# Substitutions in a minibinder against a bacterial nucleotidyl transferase domain

The target was a bacterial polymerase nucleotidyl transferase domain-containing protein. The site comprised a helical face, a neighboring strand and the loops around them.

Target sequence: MNKNEVMQLLNSLSPDYARFGVKSIGLFGSMARDEARIDSDIDILVEFKDTPTFDSYMNLKFYLEDLLGRNVDLVEKETLHPSLCSNVESELIEIAALPTVFRRHIGK

Starting binder sequence: SEKIKMLEEILEGVEDLVKKADDSKEAKEKAQELGELFIEVARQEEGDEEFQKLFKKIKDAFEKIYKKLEELERKQ

Predicted structure:
């Protein structure tokens, strides 16, 4: 599975992200760089509209893992130190069709 | 630091649940309490690379206990 296949699957869920309270979601890490090993975790950056309950966070994680057939490291944007943000943002590929925001970074 | 120590204690608590849980309701309640504490602690400190590695260990441990809870519920 390559980054394009992952992004196709993630985009197919665009109607469902609102029920999880997701403000933005995207792919980063080795998969976004096309450097992933066959058994690598898929790194996904999420921003919620409000602080999630732990159950809602875990439900989203399992939902994504079911879709992708791979382990997902679901990283919340608010937990990232500023020193890591620029690296993550430089490789981040965001989902194109979230209902509350206009897309600014398409195809990265 | 104190935050790393708190996170390590959360990890230890979740790992103990993975090993010892045999009642799905009690284990779920404990896992939820530790999970809410984890969310709270993780948001109090923006996590550099060391913190993100520890966060991942904790998240992986939570995945194990949630999968075990699902298994225990099926036995009922």
């Amino acid at each position: 599975m390559n980054k394009n296949e992952v992004m196709q699957l993630l985009n197919s869920l665009s109607p469902d992200y609102a029920r999880f309270g997701v403000k933005s979601i995207g792919l980063f890490g080795s998969m976004a760089r096309d450097e992933a090993r066959i058994d690598s975790d898929i790194d996904i950056l999420v921003e919620f509209k409000d602080t999630p309950t732990f159950d809602s966070y875990m439900n989203l994680k399992f939902y994504l893992e079911d879709l992708l057939g791979r382990n997902v490291d679901l990283v919340e944007k608010e937990t990232l130190h500023p020193s890591l943000c620029s690296n993550v943002e430089s490789e981040l590929i965001e989902i194109a069709a979230l209902p509350t925001v206009f897309r600014r970074h398409i195809g990265k | 630091s104190e935050k790393i120590k708190m996170l390590e204690e959360i990890l230890e608590g979740v790992e103990d649940l993975v090993k010892k849980a045999d009642d799905s309701k009690e284990a779920k309640e404990k896992a939820q309490e530790l999970g809410e504490l984890f969310i709270e602690v993780a948001r109090q400190e923006e996590g550099d690379e060391e913190f993100q590695k520890l966060f991942k260990k904790i998240k992986d441990a939570f995945e194990k206990i949630y999968k075990k809870l699902e298994e225990l519920e099926r036995k009922q």

The binder, a 76-residue helical protein, faced the site with helices 2 and 3 and the loop joining them. Each mutant carried substitutions in the binder and was compared with the incumbent, the best design so far. All structures were modeled, and every verdict on binding was a computed prediction, not a measurement.

## 1. I39->D/G47->F

I39 in helix 2 lay against target F54, and loop residue G47 formed backbone hydrogen bonds with target T79 and H81. The calculation strongly disfavored the mutant and could not place it reliably. A charge beside an aromatic ring or bulk in the loop could each have been responsible.

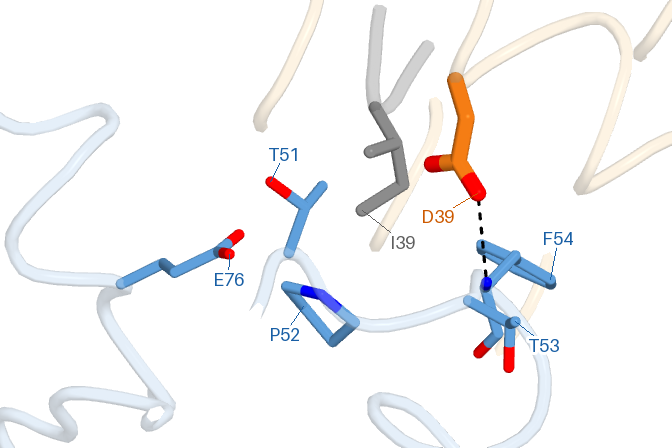
I39->D near target T53, F54 and E76, with the old side chain gray, the new one orange and target residues blue. Each close-up shows one of several predicted models, with close polar atoms joined by dashes; the text goes by what most predictions agree on, which may be fewer bonds.

## 2. Q32->E/F62->L

Q32 in helix 2 hydrogen-bonded to target D55, while binder F62 in helix 3 covered target F54 and M58. The calculation was indifferent, and the incumbent stayed. E32 put like charges together, and L62 reached only F54. New contacts elsewhere, including binder F38 with target F54, may have compensated.

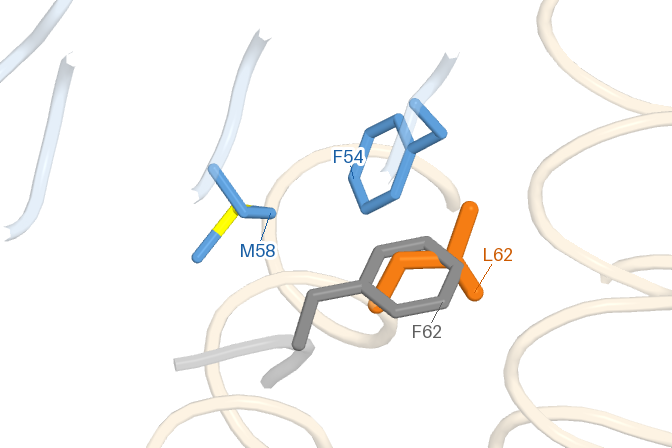
Binder F62->L beside target F54 and M58.

## 3. F38->D/E63->V

F38 in helix 2 grazed target F54. E63 in helix 3 rested on target K61 and F62, forming a salt bridge with K61 but lying near E65. This pair was heavily disfavored, with no dependable binding mode. Aspartate may have disrupted hydrophobic packing around position 38, though its effect was not isolated.

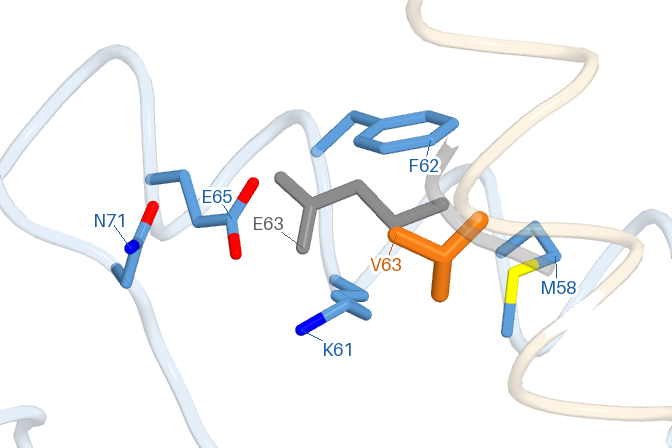
E63->V near target K61, F62 and E65.

## 4. E40->Q/K67->R

E40 in helix 2 had no lasting target contact, and K67 in helix 3 touched target F62. The mutant was favored by the calculation and became the incumbent. R67 kept that contact and added a salt bridge to target E65, plausibly through arginine's longer reach. Q40 stayed off the interface, but removing a negative charge may also have helped.

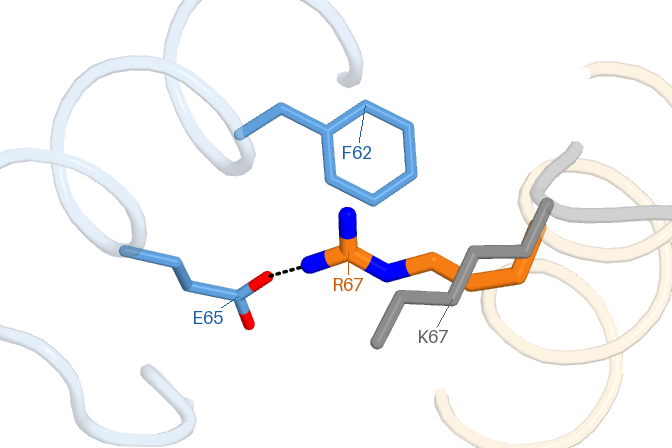
K67->R beside target F62 and E65.

## 5. G47->P/E63->N

G47 bonded to the backbone of target T79 and H81, and E63 paired with target K61. The calculation disfavored this mutant by a wide margin. P47 still met H81 but lost the T79 bond, and N63 touched only target F62. Proline cannot donate a backbone hydrogen bond, which may have compromised the loop pairing.

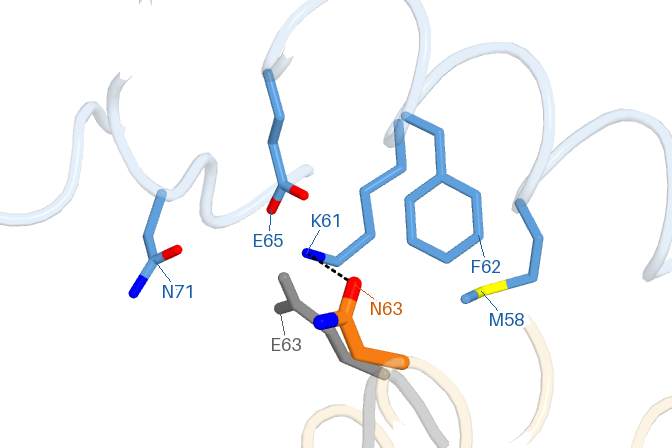
E63->N near target K61, F62 and E65.

## 6. K28->R/R43->Y

In helix 2, K28 made no steady target contact, while R43 hydrogen-bonded to target T51 and formed salt bridges with E76 and E78. The calculation favored the mutant, and both substitutions were carried forward. Y43 spread across target T51, P52, E76, E78 and T79, and binder K59 switched its salt bridge from target D73 to E76. R28 found no steady partner here. Broad ring packing may have outweighed the exposed ion pairs it replaced.

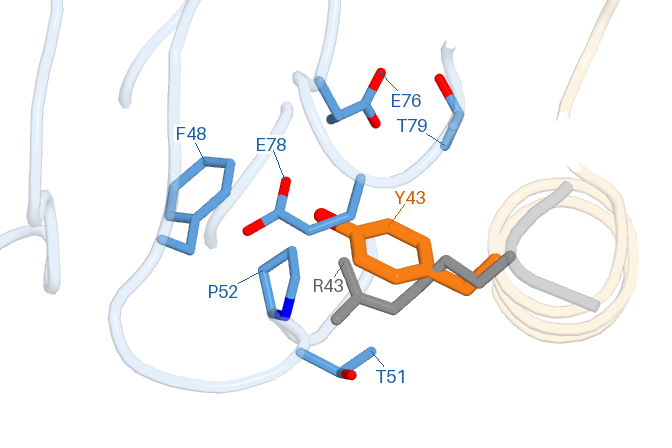
R43->Y among target T51, P52, E76, E78 and T79.

## 7. E36->D/E70->R

E36 in helix 2 leaned on target F54 and hydrogen-bonded to its backbone. E70 in helix 3 only brushed target F62. The result was strongly disfavored. D36 kept the hydrogen bond without the packing, and R70 met target F62 and formed a salt bridge with D66. Far from both, binder G47 lost its backbone pairing, a shift the local contacts did not explain.

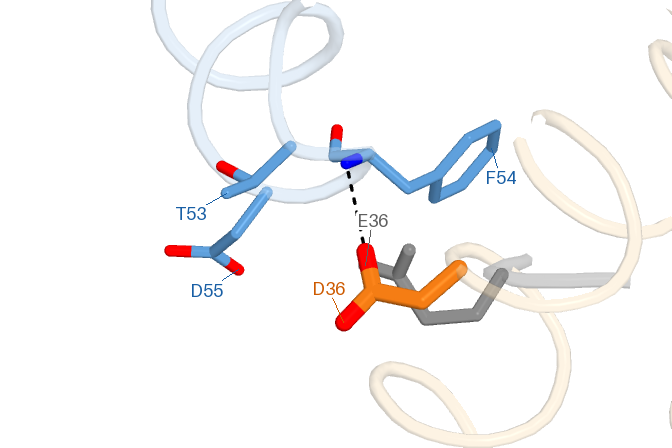
E36->D beside target T53, F54 and D55.

## 8. E36->D/D48->S

E36 again began against target F54, and loop residue D48 lay against target H81. The mutant was disfavored by the calculation. D36 retained only its hydrogen bond, S48 scarcely reached H81, and binder G47 lost its backbone-to-backbone pairing, though it still bonded to H81. D48 may have helped to shape the loop.

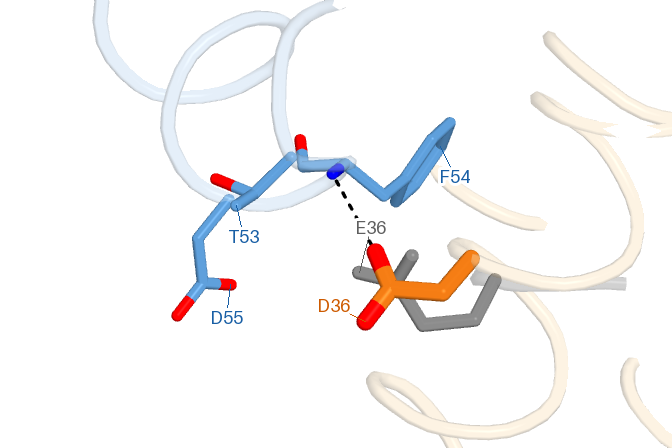
E36->D with target T53, F54 and D55.

## 9. E45->Q/F62->D

Loop residue E45 skimmed target T79, and binder F62 covered target F54 and M58. The calculation came down heavily against the pair and found no convincing pose. Leucine had been tolerated at position 62 in mutant 2, so the likelier problem was a carboxylate on this hydrophobic patch.

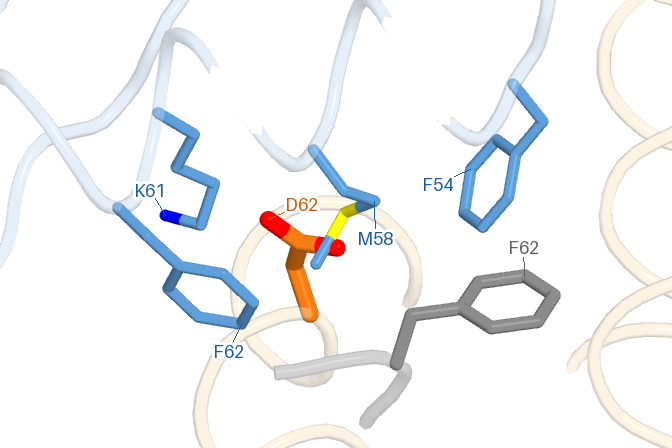
Binder F62->D, laid onto the earlier design's pose, near target F54, M58, K61 and F62.

## 10. K56->I/R67->P

In helix 3, K56 formed a salt bridge with target D41 and touched D73. R67 lay on target F62 and paired with E65 and D66. The mutant was strongly disfavored, and its placement was uncertain. Both substitutions removed positive charges facing acidic residues, and proline probably distorted the helix as well.

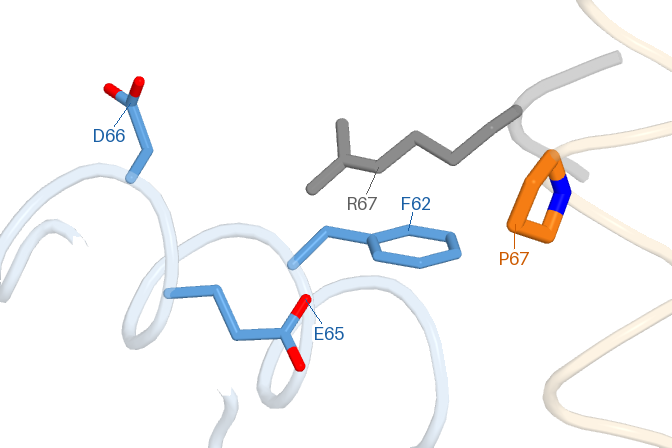
R67->P near target F62, E65 and D66.

## 11. K59->M/F62->Y

K59 in helix 3 lay along target Y57, bonded to the L74 backbone and paired with E76. Binder F62 sat on target F54 and M58. The calculation sharply disfavored the combination. M59 contacted target Y57, M58 and K61 but made no polar links, while Y62 kept the phenylalanine's partners. Losing the lysine's amino group seemed the likelier cost, although burying a hydroxyl could have contributed.

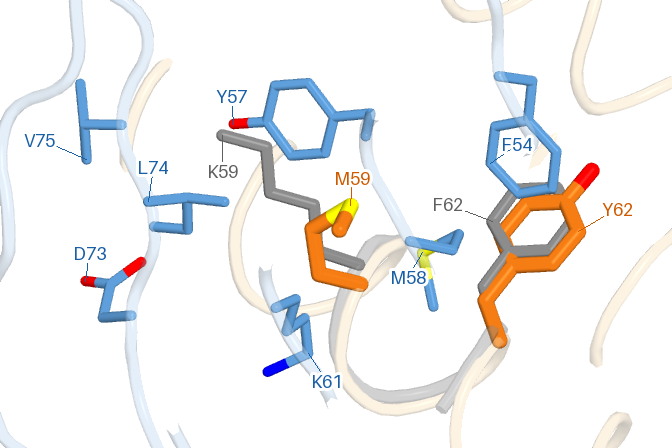
Binder K59->M/F62->Y among target F54, Y57, M58, K61 and L74.

## 12. E15->R/I39->F

E15 in helix 1 was away from the interface, and I39 touched target F54. Favored by the calculation, this mutant replaced the incumbent. F39 reached target T53, F54, Y57 and E76, suggesting that the ring filled space isoleucine had left empty. R15 made no steady target contact, though a longer-range charge effect remained possible.

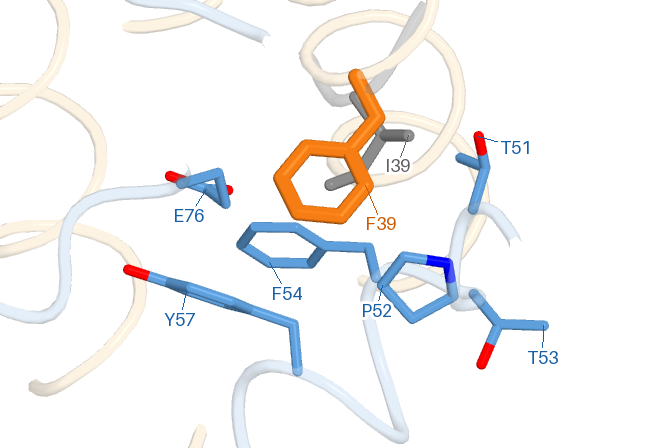
I39->F among target T53, F54, Y57 and E76.

## 13. Q52->W/E70->R

Q52 in helix 3 hydrogen-bonded to target T79, including its backbone, and touched L80. E70 lay at the edge of target F62. The calculation strongly disfavored the pair. W52 contacted target T79, H81 and P82 without those hydrogen bonds, and binder G47 lost its bond to T79. R70 again paired with target D66. The added bulk apparently could not replace precise polar contacts, though R70 may have shared the blame.

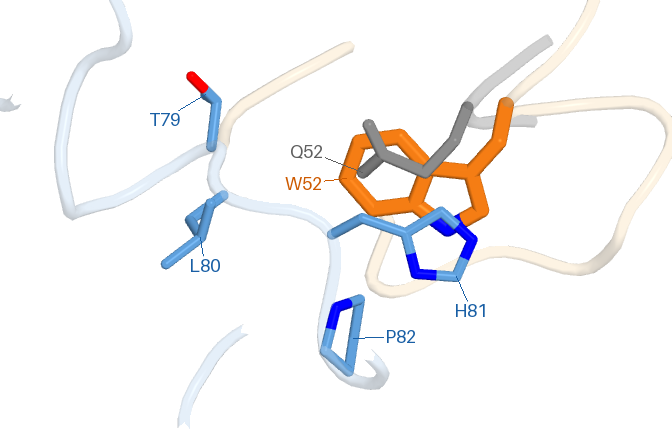
Q52->W near target T79, L80, H81 and P82, with the old binder laid onto the new pose.

## 14. E45->G/E70->R

E45 made only glancing contact with target T79, as did E70 with target F62. This mutant fell far behind the incumbent in the calculation. G45 hardly met the target, and binder E46 left target H81 and P82, perhaps because glycine loosened the loop. R70 formed its salt bridge with target D66, yet every mutant containing it had been strongly disfavored, which cast suspicion on it without isolating it.

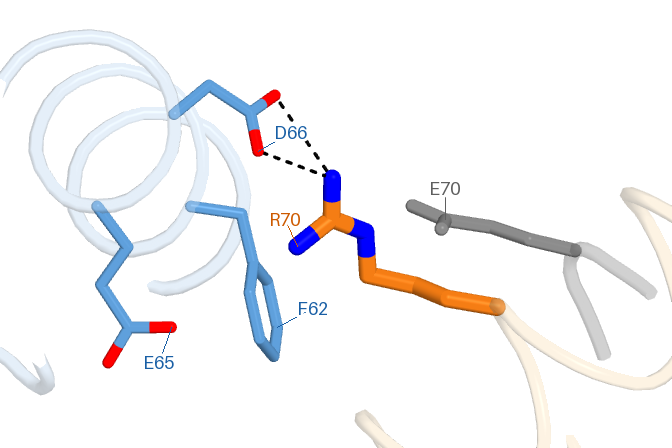
E70->R beside target F62, E65 and D66.

## 15. E36->D/E63->V

E36 touched target T53 and F54, and E63 lay between target K61 and E65. The calculation neither favored nor disfavored the mutant, so the incumbent was retained. D36 kept its bond to the F54 backbone. V63 still contacted target K61 and F62, shedding both an attraction and a repulsion that may have canceled. In hindsight, this pointed toward the partner substitutions in mutants 3, 7 and 8, although the backgrounds differed.

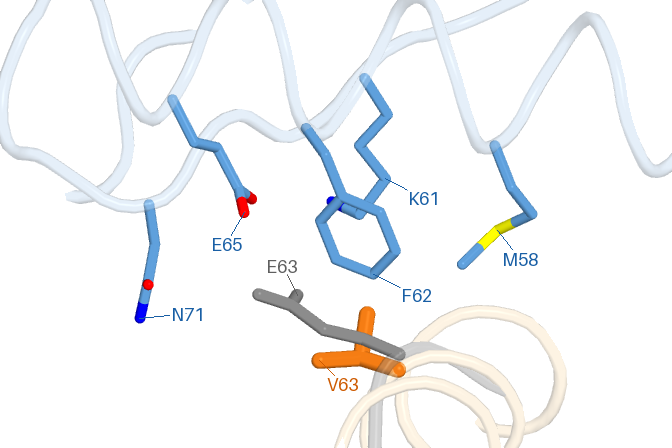
E63->V with target K61, F62 and E65.

## 16. F55->H/F62->L

F55 in helix 3 lightly touched target T79, and binder F62 spanned target F54 and M58. The pair was heavily disfavored by the calculation. H55 had no steady target contact, L62 reached only F54, and binder E46 lost target H81 and P82. Given the tolerance of L62 in mutant 2, F55 may have supported the binder's own core and loop.

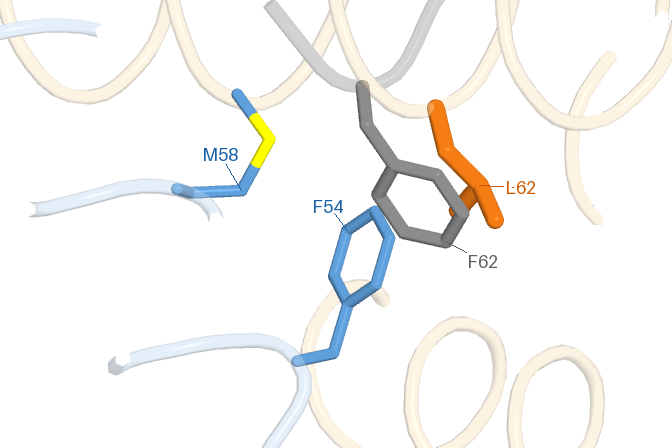
Binder F62->L near target F54 and M58.

## 17. E46->Y/E63->R

Loop residue E46 rested on target H81 and P82, and E63 paired with target K61. The calculation strongly disfavored the mutant. Y46 reached target D73, V75 and L80 and took up backbone bonds with T79 and H81. R63 paired with target E65 but faced the like charge of K61. Binder E36, F38 and F39 lost contacts with target T53 or F54, suggesting that the rearranged loop displaced helix 2.

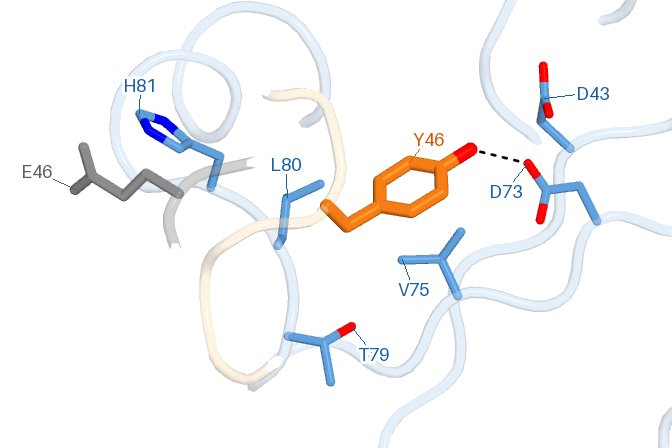
E46->Y among target D73, V75, T79, L80 and H81, with the old binder laid onto the new pose.

## What the predictions favor

The best design was mutant 12, which carried E15->R/K28->R/I39->F/E40->Q/R43->Y/K67->R. The calculation strongly favored it over the start and modeled its interface with confidence. In that model, R28 also formed a salt bridge with target D55.

Final binder sequence: SEKIKMLEEILEGVRDLVKKADDSKEAREKAQELGELFFQVAYQEEGDEEFQKLFKKIKDAFEKIYRKLEELERKQ

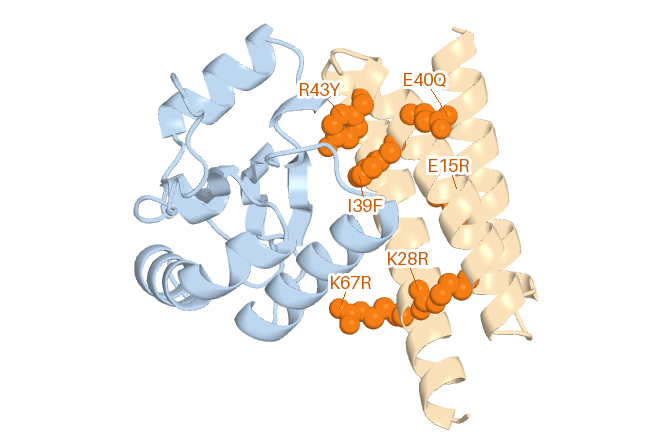
The final complex, with the target pale blue, the binder pale orange and side chains that differ from the start as orange spheres.

The predictions favored hydrophobic, mostly aromatic cover for target F54, Y57, M58 and F62, supplied by binder F38, F39, F62 and Y66, with Y43 lying across target T51, E76, E78 and T79. Around this core, they favored basic side chains at binder positions 56, 59 and 67, facing target D41, E76 and E65/D66 respectively. The target's T79 to H81 stretch was best served by backbone pairing with binder G47 and hydrogen bonds from Q52, with E46, D48 and F55 left in place.

Because substitutions came in pairs, individual effects remained inferences. The patterns to avoid were acids at binder positions 38, 39 and 62, proline at 47 or 67, new bulk at 46, 47 or 52, loss of the charge at 59, and arginine at 70. An added contact was a poor bargain when the loop's fit to the target suffered.